Replacements in a minibinder against UPF0125 protein DDZ73_08805

The target is UPF0125 protein DDZ73_08805 from Pseudomonadota.

Target sequence: MRLLNGPSRCTVSADLLEIEVVYARPEQQVLIQVSVPDGSSVRDAIVRSNILSDEPELDLETLAVGIFARRVTLDYILKTGDRVEIYRPLTMSPVDARRWRAKLKTPQLD

Starting binder sequence: PNPYDPPERRRIDVDGRTVDVYIPEHNGEYTVIGQDARYGILLFALWAKSREDVEDFIDLLQQ

Backbone model:
Amino acid sequence: MRLLNGPSRCTVSADLLEIEVVYARPEQQVLIQVSVPDGSSVRDAIVRSNILSDEPELDLETLAVGIFARRVTLDYILKTGDRVEIYRPLTMSPVDARRWRAKLKTPQLD
Amino acid sequence: PNPYDPPERRRIDVDGRTVDVYIPEHNGEYTVIGQDARYGILLFALWAKSREDVEDFIDLLQQ
């Protein structure tokens, strides 16, 4: 610790970023707003959101993710207002496609 | 603002709902992202190994 002129306080203000983390399944869409420190990554936002708490089989380190329809890595450094999107694998069968179509016909409540 | 020259954007109609669809490519993989055009709410975000699968998905949504 170095003191130059009287007592000084090294105060670091936590500059917080306002981030959305979104995940869409055929049954439901999940949107969680989180605040993370400036310099936080996509990984940090996903962890802070707890969005995977009901998805124990998902592995954070292998997720396909993106920002506003652009694929990024988990190490991408966020800016305030970013929307982190968690992508699912497309499984193409006629049944799966009908399930997605049926869900899109239902109006969103929000 | 978002970067210009984004992924291919389409606007489709699903039974009266207008959906903006994006199909970015990354390292030979495709992603199909759809959002409600009015509210910007994410409706689907799926990745696929082929463009054909993405196009089939979009076609089936419009049936």

All structures and effects described here are computed predictions, with nothing measured in the laboratory.

(1) F44Y/L46W, in the binder's fourth strand, is predicted to be harmful, so the starting binder remains the parent sequence. Y44 keeps the phenylalanine's contact with target W100 but loses target L104, while W46 adds P89 to the leucine's target partners R88, L90 and W100. The hydroxyl or the bulky indole may fit this largely nonpolar surface poorly, but their effects are not separated.

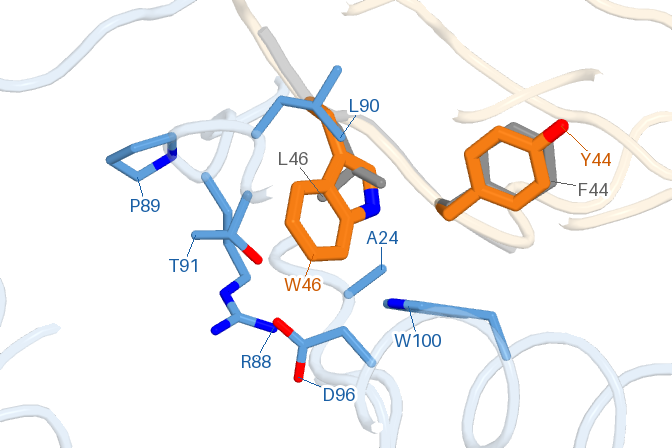
F44Y/L46W near target R88, P89, L90 and W100, with old side chains gray, new ones orange and target residues blue. These views use one predicted model apiece and draw its polar contacts as dashes; a bond that most other predictions lack is treated as absent in the text.

(2) P6A/W47L is predicted to be helpful. Loop position 6 has no lasting target contact in either form. In the fourth strand, L47 keeps the backbone hydrogen bonds to target R88 and L90 and the packing on Y87, exchanging target A64 and P89 for R71. Binder Y4 gains target A69, R83 and E85, while binder Q35 loses its bond to R83. The smaller leucine may let the binder settle differently, although neither replacement is tested alone. Both enter the parent sequence.

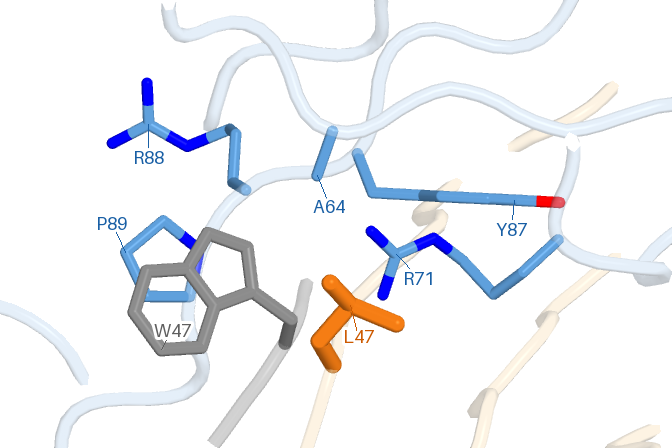
W47L with target A64, R71, Y87, R88 and P89.

(3) The prediction for T31I, in the third strand, is a harmless change, and it is not kept. Isoleucine lies against target A69 and Y87, as threonine does, and also reaches R71. Binder L47 loses target Y87, so packing may simply be redistributed.

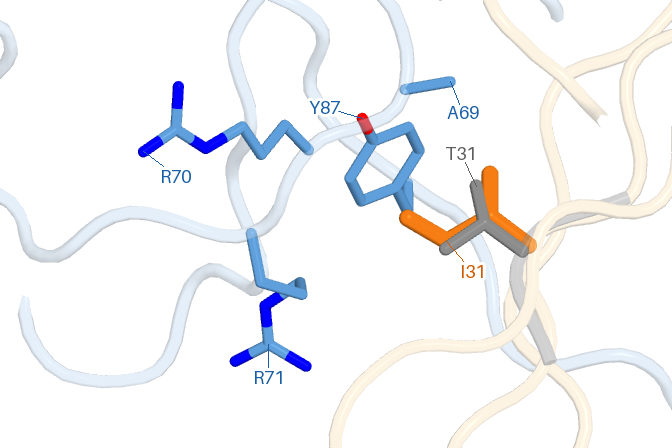
T31I beside target A69, R71 and Y87.

(4) E29Q/A48F is predicted to be very harmful and is dropped. In the third strand, Q29 reduces a salt bridge with target R71 to a hydrogen bond. In the fourth, F48 touches target M92 in addition to L90. Lost charge pairing could be responsible, as could a large ring where only a methyl group sat.

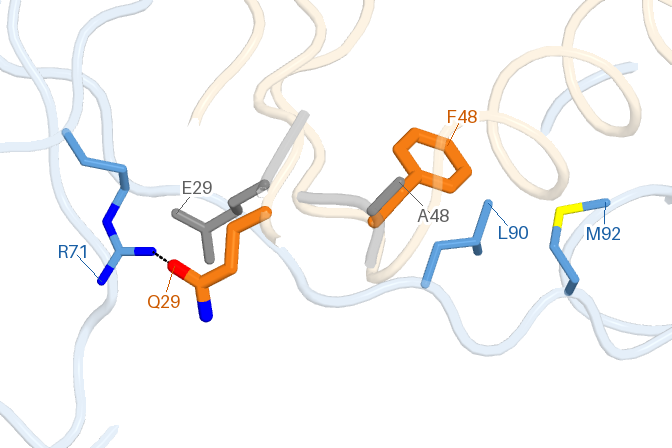
E29Q/A48F with target R71, L90 and M92.

(5) D15E/Q63D is expected to be harmless, leaving the parent sequence unchanged. Either acid at loop position 15 rests on target K105. At the binder's C terminus, D63 forms a salt bridge with target R101, which glutamine only grazes. Such a pair may add little at a mobile chain end.

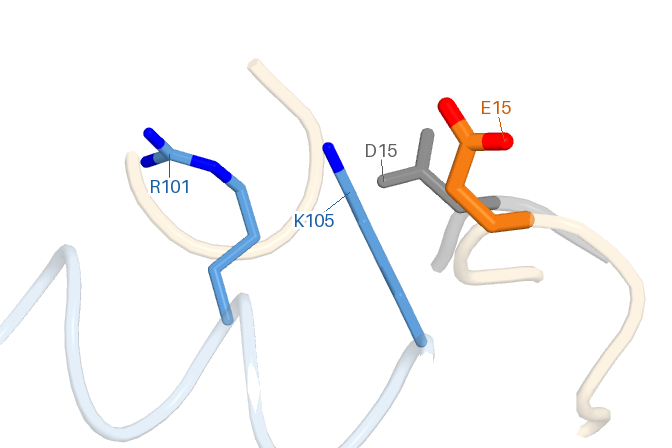
D15E near target R101 and K105.

(6) The mutant E29W/D56I is also predicted to be harmless and is not retained. W29 gives up the salt bridge and hardly meets target R71, while I56, in the helix, turns a marginal contact with target M92 into packing. Either the salt bridge is dispensable or the new nonpolar contact offsets its loss.

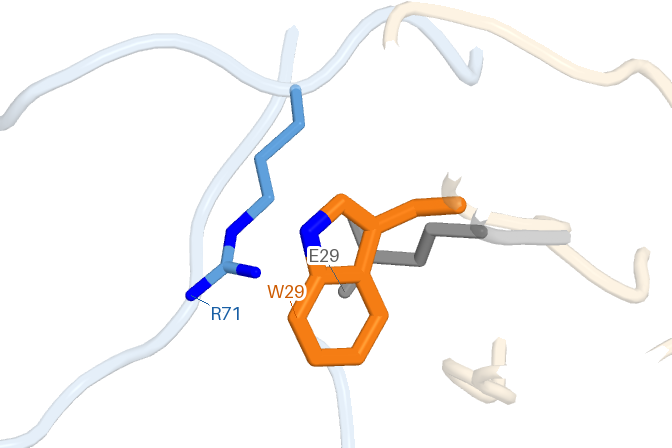
E29W beside target R71.

(7) L43G, in the fourth strand, is computed to be harmless, and the parent sequence stands. Leucine's packing on target L104 gives way to a hydrogen bond from the glycine backbone to target K103. Binder V14 and R17 pick up target R101 and K105, respectively, which may compensate for the missing side chain.

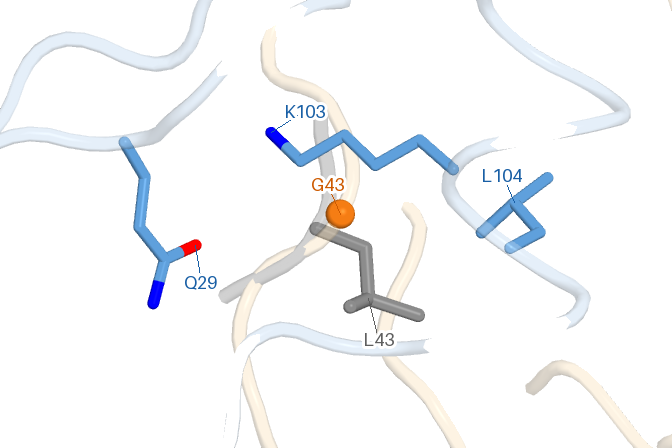
L43G with target Q29, K103 and L104.

(8) A harmful effect is predicted for F44N, which is discarded. Phenylalanine lies against target W100, whereas asparagine only brushes target A24. A short, polar amide probably cannot replace the hydrophobic cover that the ring gives the tryptophan.

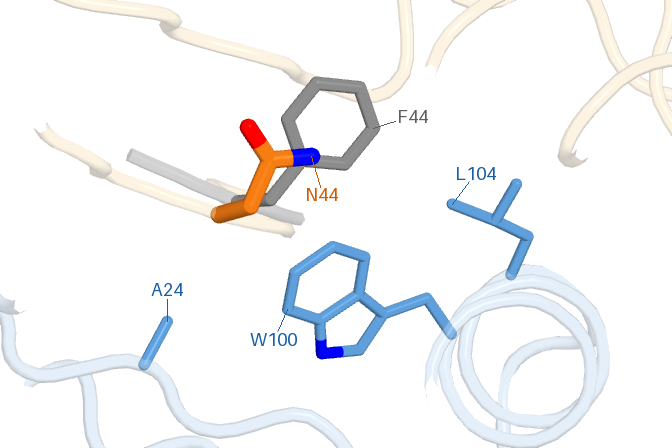
F44N with target A24, W100 and L104.

(9) R17P/L47P is predicted to be very harmful and is rejected. In the parent sequence, R17 in the second strand touches target L104 and bonds to the T106 backbone, while binder L47 pairs with the backbone of target R88 and L90. The mutant cannot be placed reliably on the target, so its contacts are unknown. Proline lacks an amide hydrogen and could break the pairing at 47, although either proline might distort the binder's sheet.

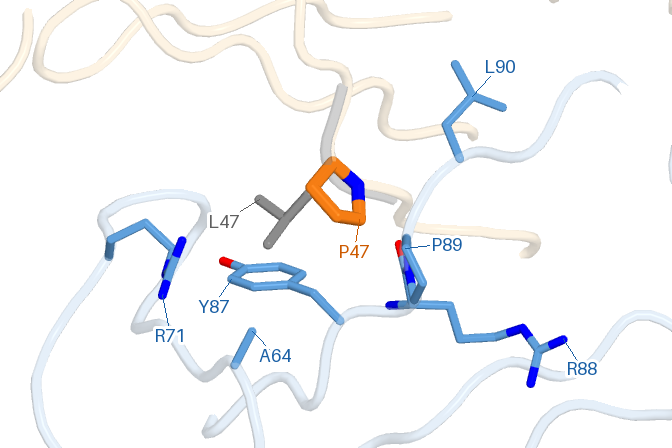
L47P, overlaid on the parent sequence's pose, with target R71, Y87, R88 and L90.

(10) The helix replacement F57Q is likewise predicted to be very harmful and is not kept. Phenylalanine fits against target L90, M92 and W100. Glutamine retains the first two and bonds to the M92 backbone, but loses W100. A hydrogen bond appears to be a poor substitute for an aromatic ring in this hydrophobic cluster.

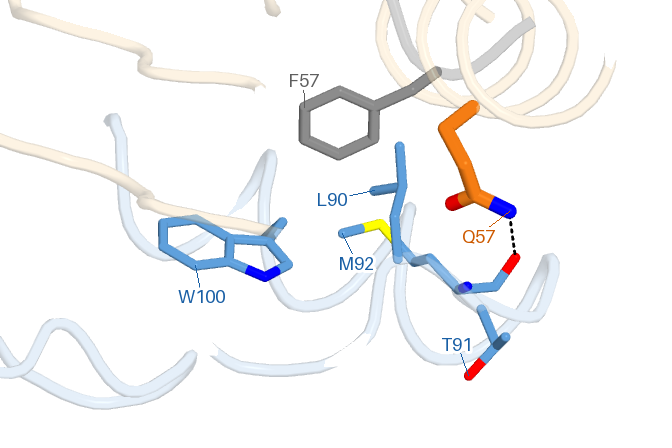
F57Q with target L90, M92 and W100.

(11) I41L is expected to be harmless, and the parent sequence stays as it is. This loop isoleucine scarcely reaches target Q29, and leucine makes no persistent contact, so little seems to depend on which isomer is present.

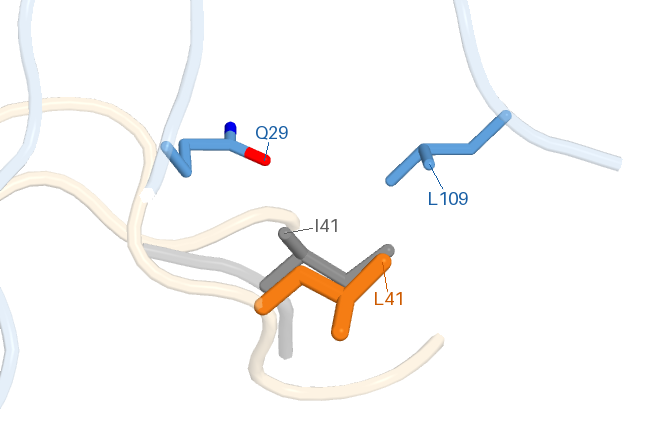
I41L near target Q29 and L109.

(12) I33V, in the third strand, is predicted to be helpful and joins the parent sequence. Both β-branched side chains rest on target A69, and valine is simply one carbon smaller. The contacts do not explain the gain.

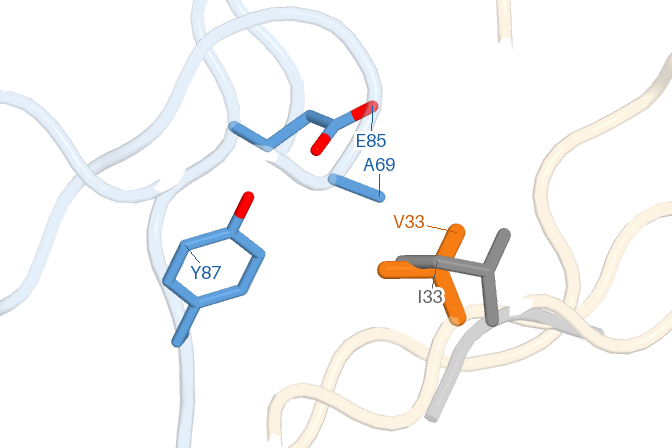
I33V with target A69, E85 and Y87.

(13) For L42H/A45W the predicted effect is very harmful, and neither replacement is kept. Loop residue 42 trades packing on target V22 for a hydrogen bond from its backbone to target Q29. In the fourth strand, W45 preserves alanine's contact with target Y87 and backbone pairing with R88, and spreads onto target V22, A24 and E85. Binder Y4 loses its hold on E85. Crowding by the indole is plausible, but removing the nonpolar leucine may also contribute.

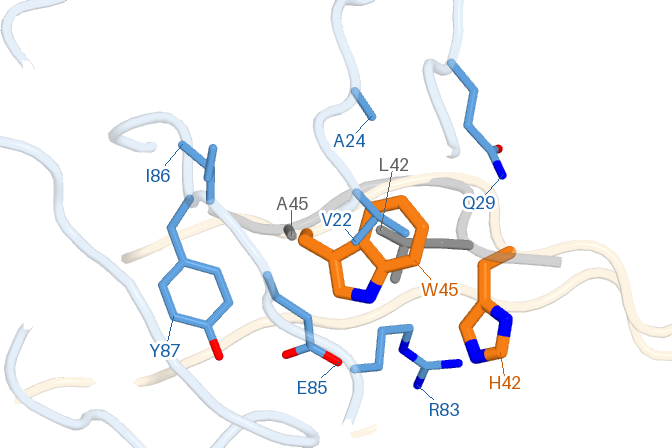
L42H/A45W with target V22, A24, Q29, E85 and Y87.

(14) P7D, in the first strand, is predicted to be harmless and is not adopted. Neither proline nor aspartate holds a steady contact with the target here, which is consistent with the lack of effect.

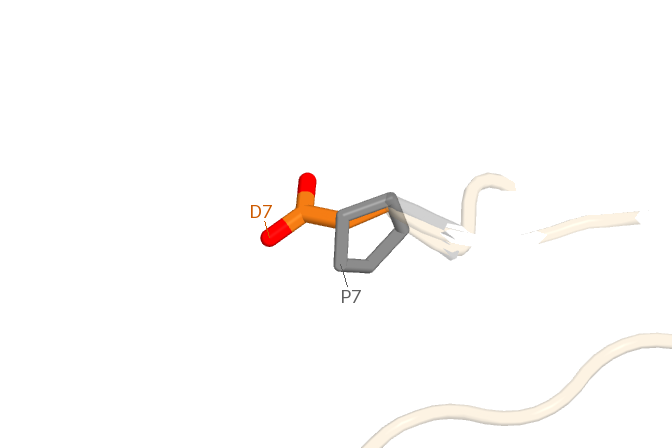
P7D, with no target residue near enough to be drawn.

(15) Y39L/F44M is computed to be harmless, so the parent sequence is unchanged. Loop residue 39 loses its contact with target L109, while M44 covers target W100 and L104 as phenylalanine does. Set beside F44N, this suggests that position 44 needs a sizeable hydrophobic side chain, though not necessarily a ring.

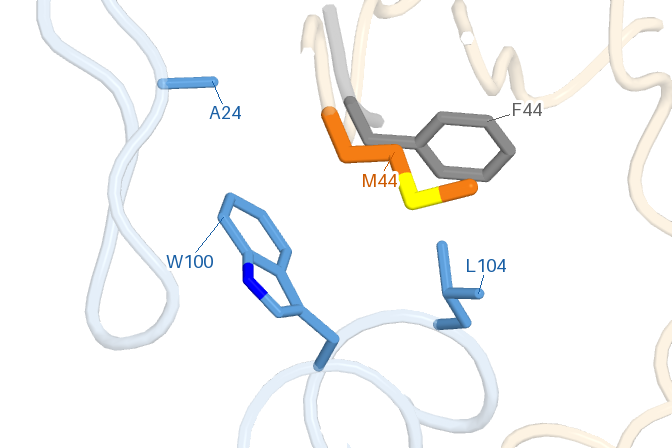
F44M with target A24, W100 and L104.

(16) P7D/P24S is predicted to be helpful, and both replacements are kept. In the binder's second strand, S24 exchanges proline's packing on target A69 for a hydrogen bond to that residue's backbone. D7 now forms a salt bridge with target R70, and binder D5 and T31 gain hydrogen bonds to target R70 and A69, respectively. Because P7D alone is neutral in the same parent sequence, the gain appears to require serine, acting either by itself or with the aspartate.

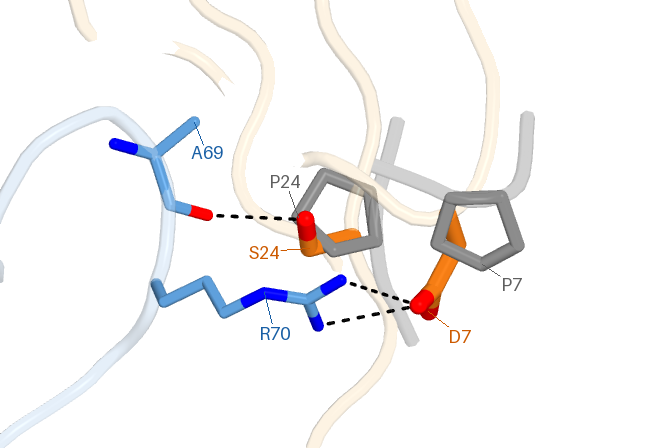
P7D/P24S with target A69 and R70.

The best design is mutant 16, which carries P6A/P7D/P24S/I33V/W47L. It is predicted to be far better than the starting binder, and its interface is modelled with confidence.

Final binder sequence: PNPYDADERRRIDVDGRTVDVYISEHNGEYTVVGQDARYGILLFALLAKSREDVEDFIDLLQQ

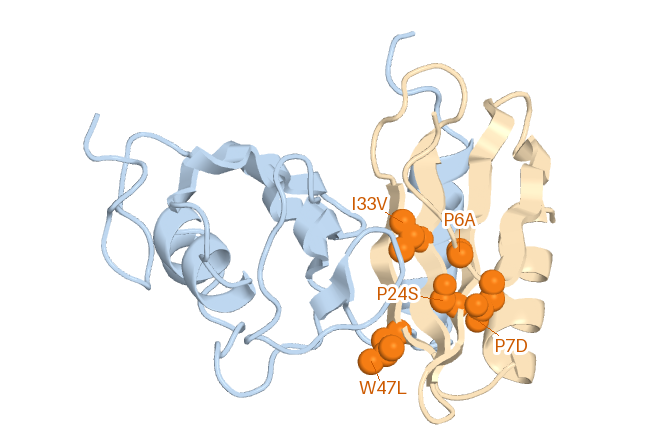
The final complex, with the target pale blue, the binder pale orange and side chains that differ from the start as orange spheres.

The predictions favor a binder strand whose backbone pairs with target R88 and L90 through positions 45 and 47. Its side chains are best kept nonpolar and modest in size, with alanine at 45 and 48 and leucine at 46 and 47. The target patch formed by L90, M92, W100 and L104 calls for hydrophobic cover, supplied by phenylalanine at binder position 57 and phenylalanine or methionine at 44, alongside binder L46, L60 and L61.

Around the target loop from A69 to R71, the favored binder combines small side chains (S24, T31 and V33) with acids facing the arginines (D7 and E29), while its Y4 bonds to target R83 and E85. The predictions argue against polar amides at 44 or 57. On the less direct evidence of double mutants, they also discourage proline at 17 or 47 and large aromatic residues at 45, 46 or 48, even where these reach more of the target.